# Designing a minibinder against methylmalonyl-CoA mutase

The chosen site on methylmalonyl-CoA mutase posed a problem of mixed chemistry. Its loops carried methionine, leucine and proline, which favor burial, close to acidic and basic side chains that are costly to remove from water without a partner. An 87-residue minibinder had to accommodate both.

Target sequence: MKSNGKARVLLVKHWMECHDRGVKSVVASLRDAGFEVVYIVYMRPEEVVASALEEDVDVIGMSFSTGAYDAHVPEVMKLLKEKGMEDVMVLVGGLIPDEDVDWLKKEGIREIFGAGSDLNQLIELVGTAARK

Starting binder: RNYRENMKLSILRESQEGDILILELKAVVDGGIAYYTAYYNLDTKIAIPRDIEVENLDFEDENDYARLLKALYDKGKEAIKEVLKNR

The predicted pose of the binder on its target:
């Protein structure tokens, strides 16, 4: 399938997290900006990486409304490394206390987007992702 | 604010549906209360809090609210560990 020079984005939410309005709004905004967006609801972090590989994505965005990023983000980053996918840009969004931003970035997260974040900033950053 | 250090958690009800341990929880912190349910998958070991309802807590900003949510998640995991330890 031919890419139009736009990044392909995988946005994910864990199936047990009950709030999806924020991530679905991001899906719509990115699609409106011309990005190819795949949205999944995952049960296990392994599914995020499997989908990213299958869809050949440039960006993964993980949405959290709980503290579950403490376990899910490191697992996703580990699995990406194991599969040689370190070039995939990983973003985290949702309700993330400022105290957790630094360690998330040390895990390899490119940027954190909290609720009320500037969607134009997100779109701009996603637009910088490499396309083949 | 350090909600985790000042939070007193009570298990209101313990139940289980298949592989999911369910704890209905009450957290008392800074004169307010949070009610929520922690779901723990016994097979995958994934813990998720849900149905969070807060009473008598005022948040400075969204970051302050995020701190509460993280504390509820952490305390829920502690409660899960205690329940499992006693089985």
């Amino acid at each position: 399938m031919k890419s139009n020079g736009k990044a392909r984005v995988l946005l994910v939410k864990h199936w047990m997290e009950c709030h999806d309005r924020g991530v679905k709004s991001v899906v719509a905004s990115l699609r409106d900006a011309g990005f190819e967006v795949v949205y999944i609801v995952y049960m296990r972090p392994e599914e995020v990486v499997a989908s990213a590989l299958e869809e050949d994505v440039d960006v993964i965005g993980m949405s959290f409304s709980t503290g579950a990023y403490d376990a899910h983000v490191p697992e996703v980053m580990k699995l990406l490394k194991e599969k040689g996918m370190e070039d995939v840009m990983v973003l985290v969004g949702g309700l993330i206390p400022d105290e957790d931003v630094d360690w998330l970035k040390k895990e390899g997260i490119r940027e954190i987007f909290g609720a009320g974040s500037d969607l134009n900033q997100l779109i701009e950053l996603v637009g910088t992702a490499a396309r083949k | 604010r350090n909600y985790r250090e000042n939070m007193k958690l009570s298990i209101l009800r313990e139940s289980q549906e298949g592989d999911i341990l369910i704890l209905e929880l009450k957290a008392v912190v800074d004169g307010g209360i949070a009610y929520y349910t922690a779901y723990y998958n016994l097979d995958t070991k994934i813990a998720i809090p849900r149905d969070i309802e807060v009473e008598n807590l005022d948040f400075e900003d969204e970051n302050d609210y995020a701190r509460l949510l993280k504390a509820l998640y952490d305390k829920g995991k502690e409660a899960i560990k205690e329940v499992l330890k006693n089985r």

The binder met the site with two strands, the loop between them and a helix. Each trial applied mutations to the running best and was compared with it. All structures and binding effects described here were inferred by computation, not observed in experiments.

## Trial 1: R13K/N41D/A66K

R13K/N41D/A66K gave a predicted gain and became the running best. On the binder's helix, K66 lay against target L95, I96 and P97 as alanine had, plausibly using the hydrocarbon part of its longer side chain. Strand residue D41 now grazed target W15 and M16, while position 13 stayed off the interface. Binder N63 gained a hydrogen bond to target E99 and binder I46 reached target A68, although binder E62 slipped from target A115. No one mutation could be credited.

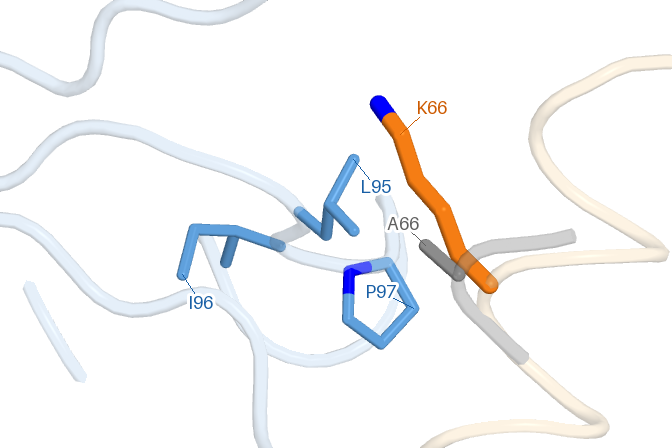
A66K beside target L95, I96 and P97, with the old side chain gray, the new one orange and target residues blue. Throughout, dashed lines are the polar contacts of just the one model drawn; the discussion ignores those that don't recur across predictions.

## Trial 2: I48A

I48A produced a large predicted loss. This strand isoleucine had touched target M16 and E17, whereas alanine reached only M16. Binder I46 also shifted from target A68 to H14. A methyl group probably left too much of the target's loop uncovered.

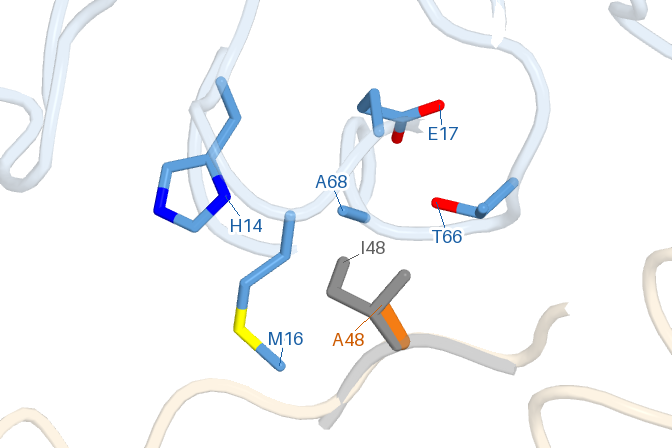
I48A with target H14, M16, E17, T66 and A68.

## Trial 3: Y39Q/P49M/K70E

For Y39Q/P49M/K70E, the predicted effect was strongly negative. The variant could not be placed reliably on the target, so its contacts were unknown. Previously, binder Y39 had met target M16, binder P49 target T66, and binder K70 target G67 and Y69. Reversing a charge near the target's acidic residues was one possible cause, but the mutations were not separated.

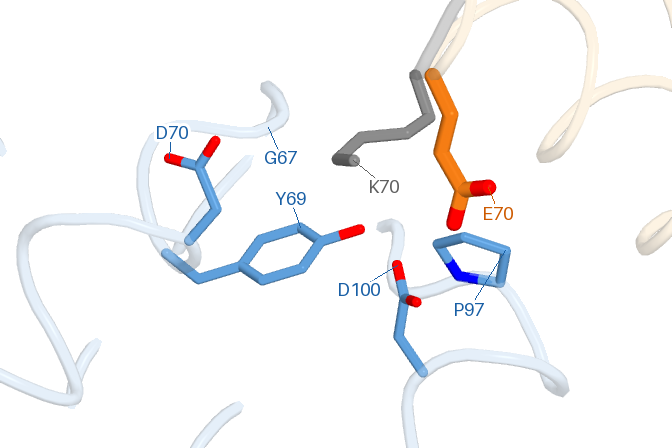
K70E, with the variant laid onto the earlier design's pose, beside target G67, Y69, D70, P97 and D100.

## Trial 4: R1S

R1S was predicted to boost binding and was carried forward. Neither arginine nor serine at the binder's N-terminus made lasting contact with the target, so the contacts did not explain the gain.

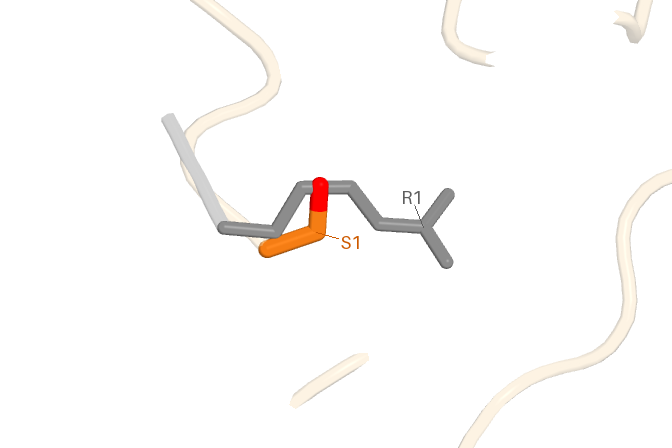
R1S, with no target residue close enough to be drawn.

## Trial 5: I48E

The predicted effect of I48E was negative, and the running best stood. Glutamate kept contact with target M16 and formed a hydrogen bond to target T66, but brought its negative charge close to target E17. Repulsion and the cost of partly burying a carboxylate may have outweighed the new bond. Like alanine, it offered less hydrophobic surface than isoleucine.

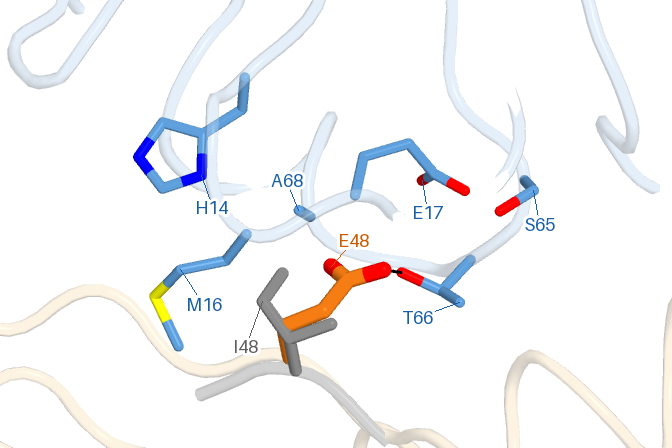
I48E among target H14, M16, E17, S65, T66 and A68.

## Trial 6: K77R

K77R was predicted to diminish binding sharply. The helix lysine had formed a salt bridge with target D70, while arginine found no stable partner. With the charge unchanged, the result suggested that the reach and shape of the charged group mattered.

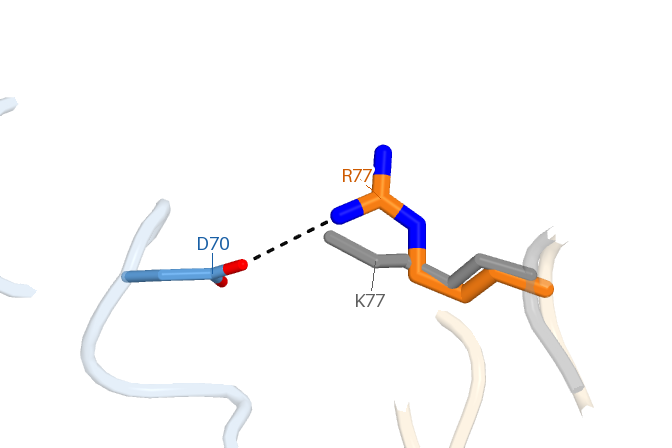
K77R near target D70.

## Trial 7: D43W

D43W brought a predicted loss. In the binder's loop, aspartate had made a salt bridge with target R44. Tryptophan can stack against arginine, but here it made no persistent contact, so the charge pair apparently went unreplaced.

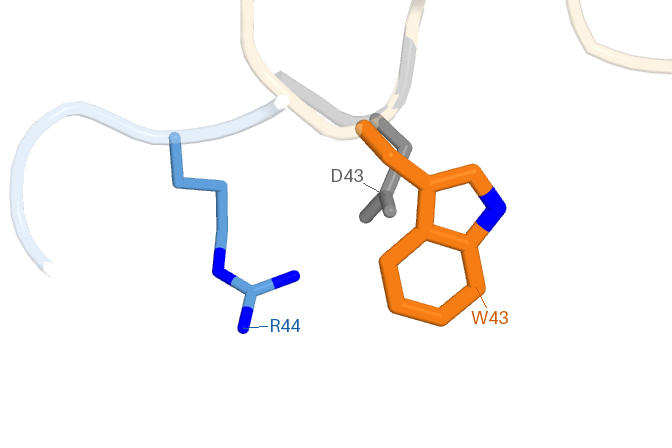
D43W near target R44.

## Trial 8: Y39I/D41M/N63Y

A large predicted loss followed Y39I/D41M/N63Y. On the strand, I39 sat more firmly against target M16, and M41 met target W15 and M43. On the helix, N63 had hydrogen-bonded to target E99 and the backbone of target D98, whereas tyrosine lay against target L95 and A115 instead. Binder T44, I48 and R67 lost contacts too. The added hydrophobic contact seemed poor compensation, though no mutation could be blamed alone.

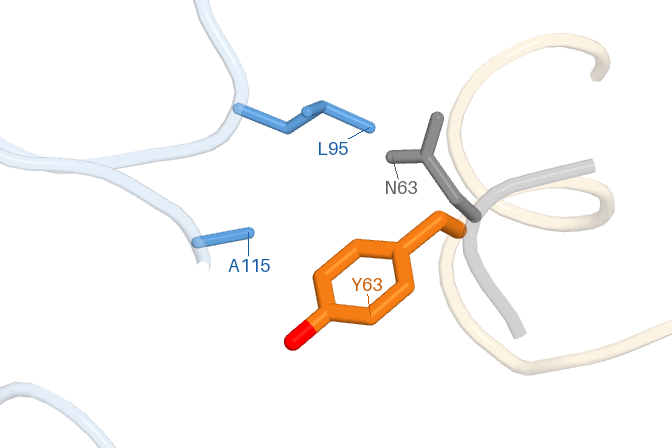
N63Y with target L95 and A115, the old binder laid onto the new pose.

## Trial 9: R50Q

R50Q had a strongly negative predicted effect. Both side chains at this strand position hydrogen-bonded to the backbone of target M16, so the contacts left the result unexplained. Arginine's positive charge near target E17 may have contributed.

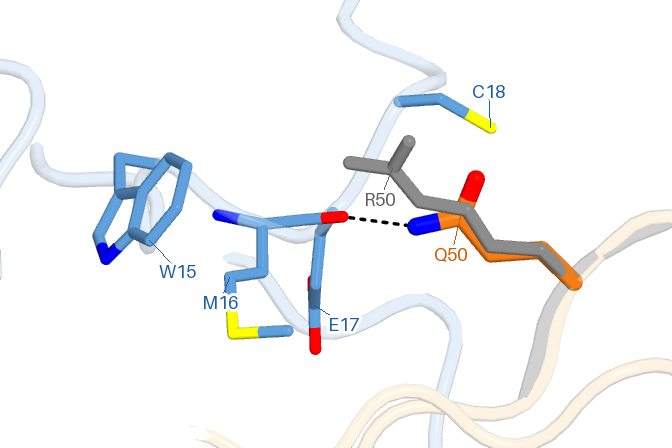
R50Q beside target W15, M16, E17 and C18.

## Trial 10: I48A

I48A, now applied to the running best containing S1, again gave a large predicted loss. Alanine kept target M16 but lost target E17, and binder I46 picked up target H14. The repeat supported the inference that this position needed hydrophobic bulk.

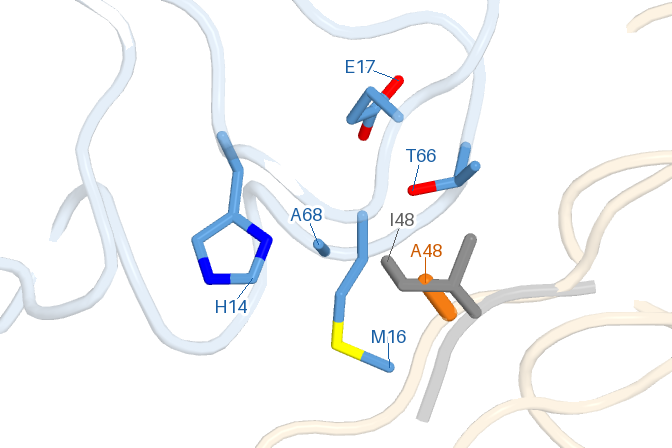
I48A with target H14, M16, E17, T66 and A68.

## Trial 11: P49L/K66S/Y73L

P49L/K66S/Y73L was predicted to diminish binding greatly. Binder Y73 had covered target G67, A68 and D70 and hydrogen-bonded to D70, while leucine, lacking the ring and hydroxyl, reached only G67. Binder S66 lost target L95, and the bond from binder N63 to target E99 disappeared.

L49 added a backbone hydrogen bond to target T66, and binder K70 traded target G67 and Y69 for a salt bridge with target D100. These new bonds apparently could not offset the thinner coverage along the helix.

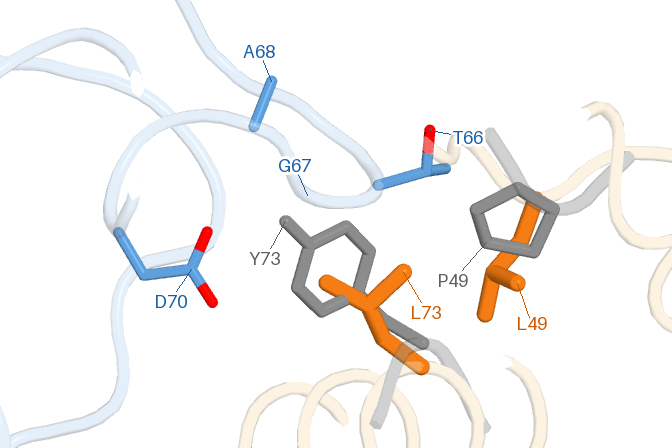
Y73L and P49L with target T66, G67, A68 and D70.

## Trial 12: T44R/E62I/K77Q

The predicted effect of T44R/E62I/K77Q was strongly negative. No dependable binding arrangement emerged. Binder T44 had rested against target R44, so arginine there risked repulsion, and Q77 could not keep the salt bridge to target D70. Binder E62 had only brushed target A115. Any of these changes could have contributed.

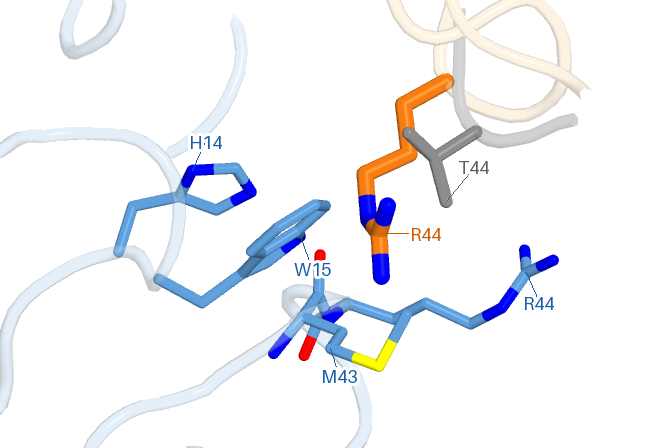
T44R, with the variant laid onto the earlier design's pose, near target H14, W15, M43 and R44.

## Trial 13: R67L

R67L left predicted binding essentially unchanged and was not kept. The helix arginine's salt bridge with target E99 was lost, but leucine still touched E99 and also reached target P97. Either nonpolar contact compensated or this salt bridge had contributed little.

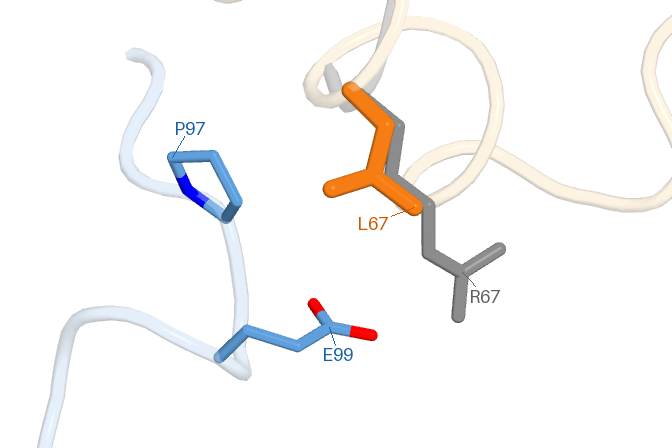
R67L beside target P97 and E99.

## Trial 14: K66Y

K66Y led to a predicted loss. Lysine in the running best touched target L95 and P97, and tyrosine added I96, but binder N63 lost its hydrogen bond to target E99. The rigid ring may have disturbed the neighboring polar contact more than its extra surface was worth.

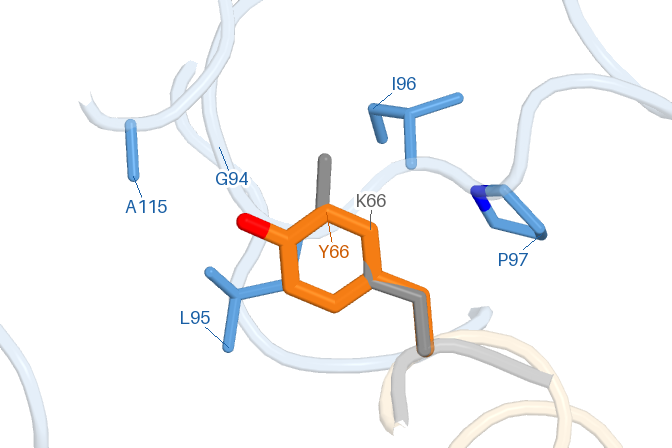
K66Y with target G94, L95, I96, P97 and A115.

## Trial 15: I48V/R50N/K66A

I48V/R50N/K66A was predicted to diminish binding substantially. V48 retained target M16 and E17, and A66 retained target L95 and P97. N50 touched target C18 in place of hydrogen-bonding to the M16 backbone, and binder N63 again lost its bond to target E99. Given the large predicted loss with R50Q alone, removing that arginine was a reasonable but unproven suspect.

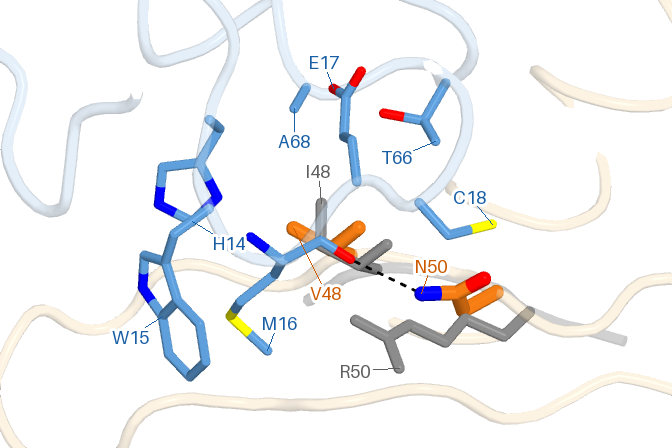
I48V and R50N with target H14, W15, M16, E17, C18, T66 and A68.

## Trial 16: Y40A

Y40A had a positive predicted effect and became the running best. The strand tyrosine had only skimmed target M16, and alanine made no lasting contact. However, binder T44 now touched target P45 and formed side-chain and backbone hydrogen bonds with target H72. Removing the ring may have let the nearby loop settle closer to the target.

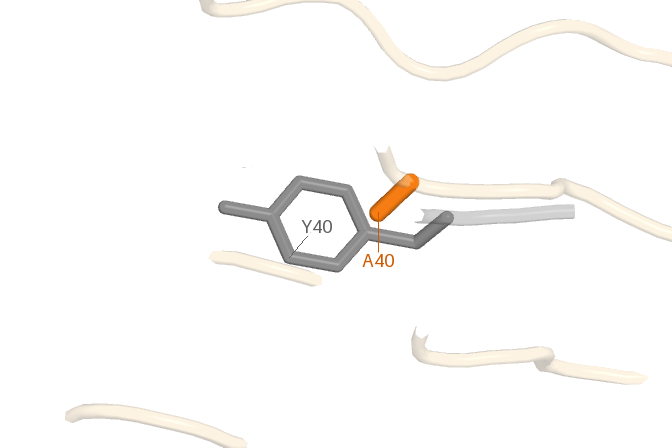
Y40A, with no target residue near enough to be drawn.

## Trial 17: E62L/K66Q/R67F

E62L/K66Q/R67F resulted in a large predicted loss. L62 made firmer contact with target A115, but Q66 lost target P97, and F67 lost target E99 without finding another partner. Binder N63 also lost its hydrogen bonds to target D98 and E99. Since R67L had been tolerated, the missing salt bridge alone seemed an unlikely cause, and this stretch of helix may have fitted less well as a whole.

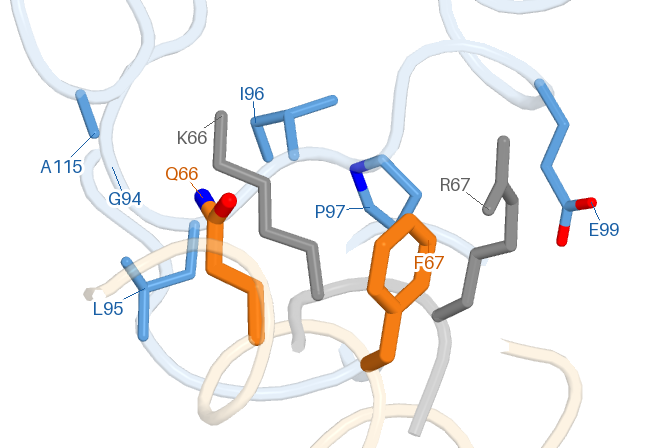
K66Q and R67F with target G94, L95, I96, P97, E99 and A115.

## The final design

The overall best came from trial 16 and carried R1S/R13K/Y40A/N41D/A66K. It showed a large predicted gain over the start, with a confidently modelled interface.

Final binder: SNYRENMKLSILKESQEGDILILELKAVVDGGIAYYTAYADLDTKIAIPRDIEVENLDFEDENDYKRLLKALYDKGKEAIKEVLKNR

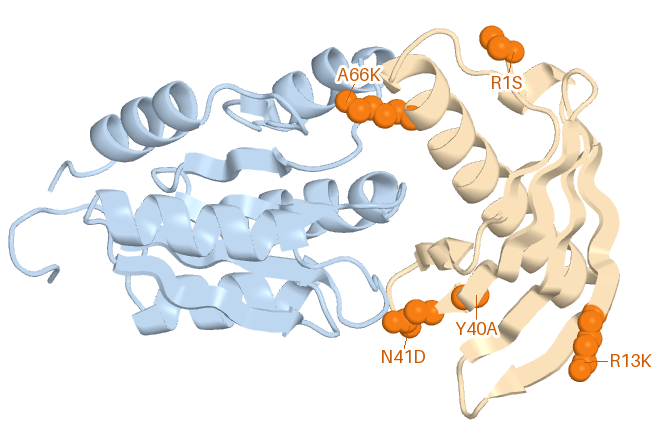
The whole final complex, with the target pale blue, the binder pale orange and side chains that differ from the start as orange spheres.

## What this target wants from a binder

On the binder's strands, the predictions favored a bulky hydrophobic residue at position 48, covering target M16 and E17, and a small one at position 40. They also favored R50, which lay against target C18 in the final model, although its role remained unclear. In the loop, they favored acidic D43 opposite target R44, with T44 hydrogen-bonding to target H72.

On the binder's helix, the favored design paired K77 with target D70 and laid K66 over target L95 and P97. N63 hydrogen-bonded to target D98 and E99, and the latter bond vanished whenever K66 was replaced. Y73 covered target G67, A68 and D70, and K70 paired with target D100. N63, K70 and Y73 were only mutated alongside other residues, so their importance was less certain. Position 67 accepted arginine or leucine.

The predictions argued against alanine or an acid at binder position 48, against tryptophan at 43 or tyrosine at 66, and against assuming that arginine could stand in for K77. They favored side chains whose length and polarity fitted their particular neighbors over simply adding hydrophobic surface.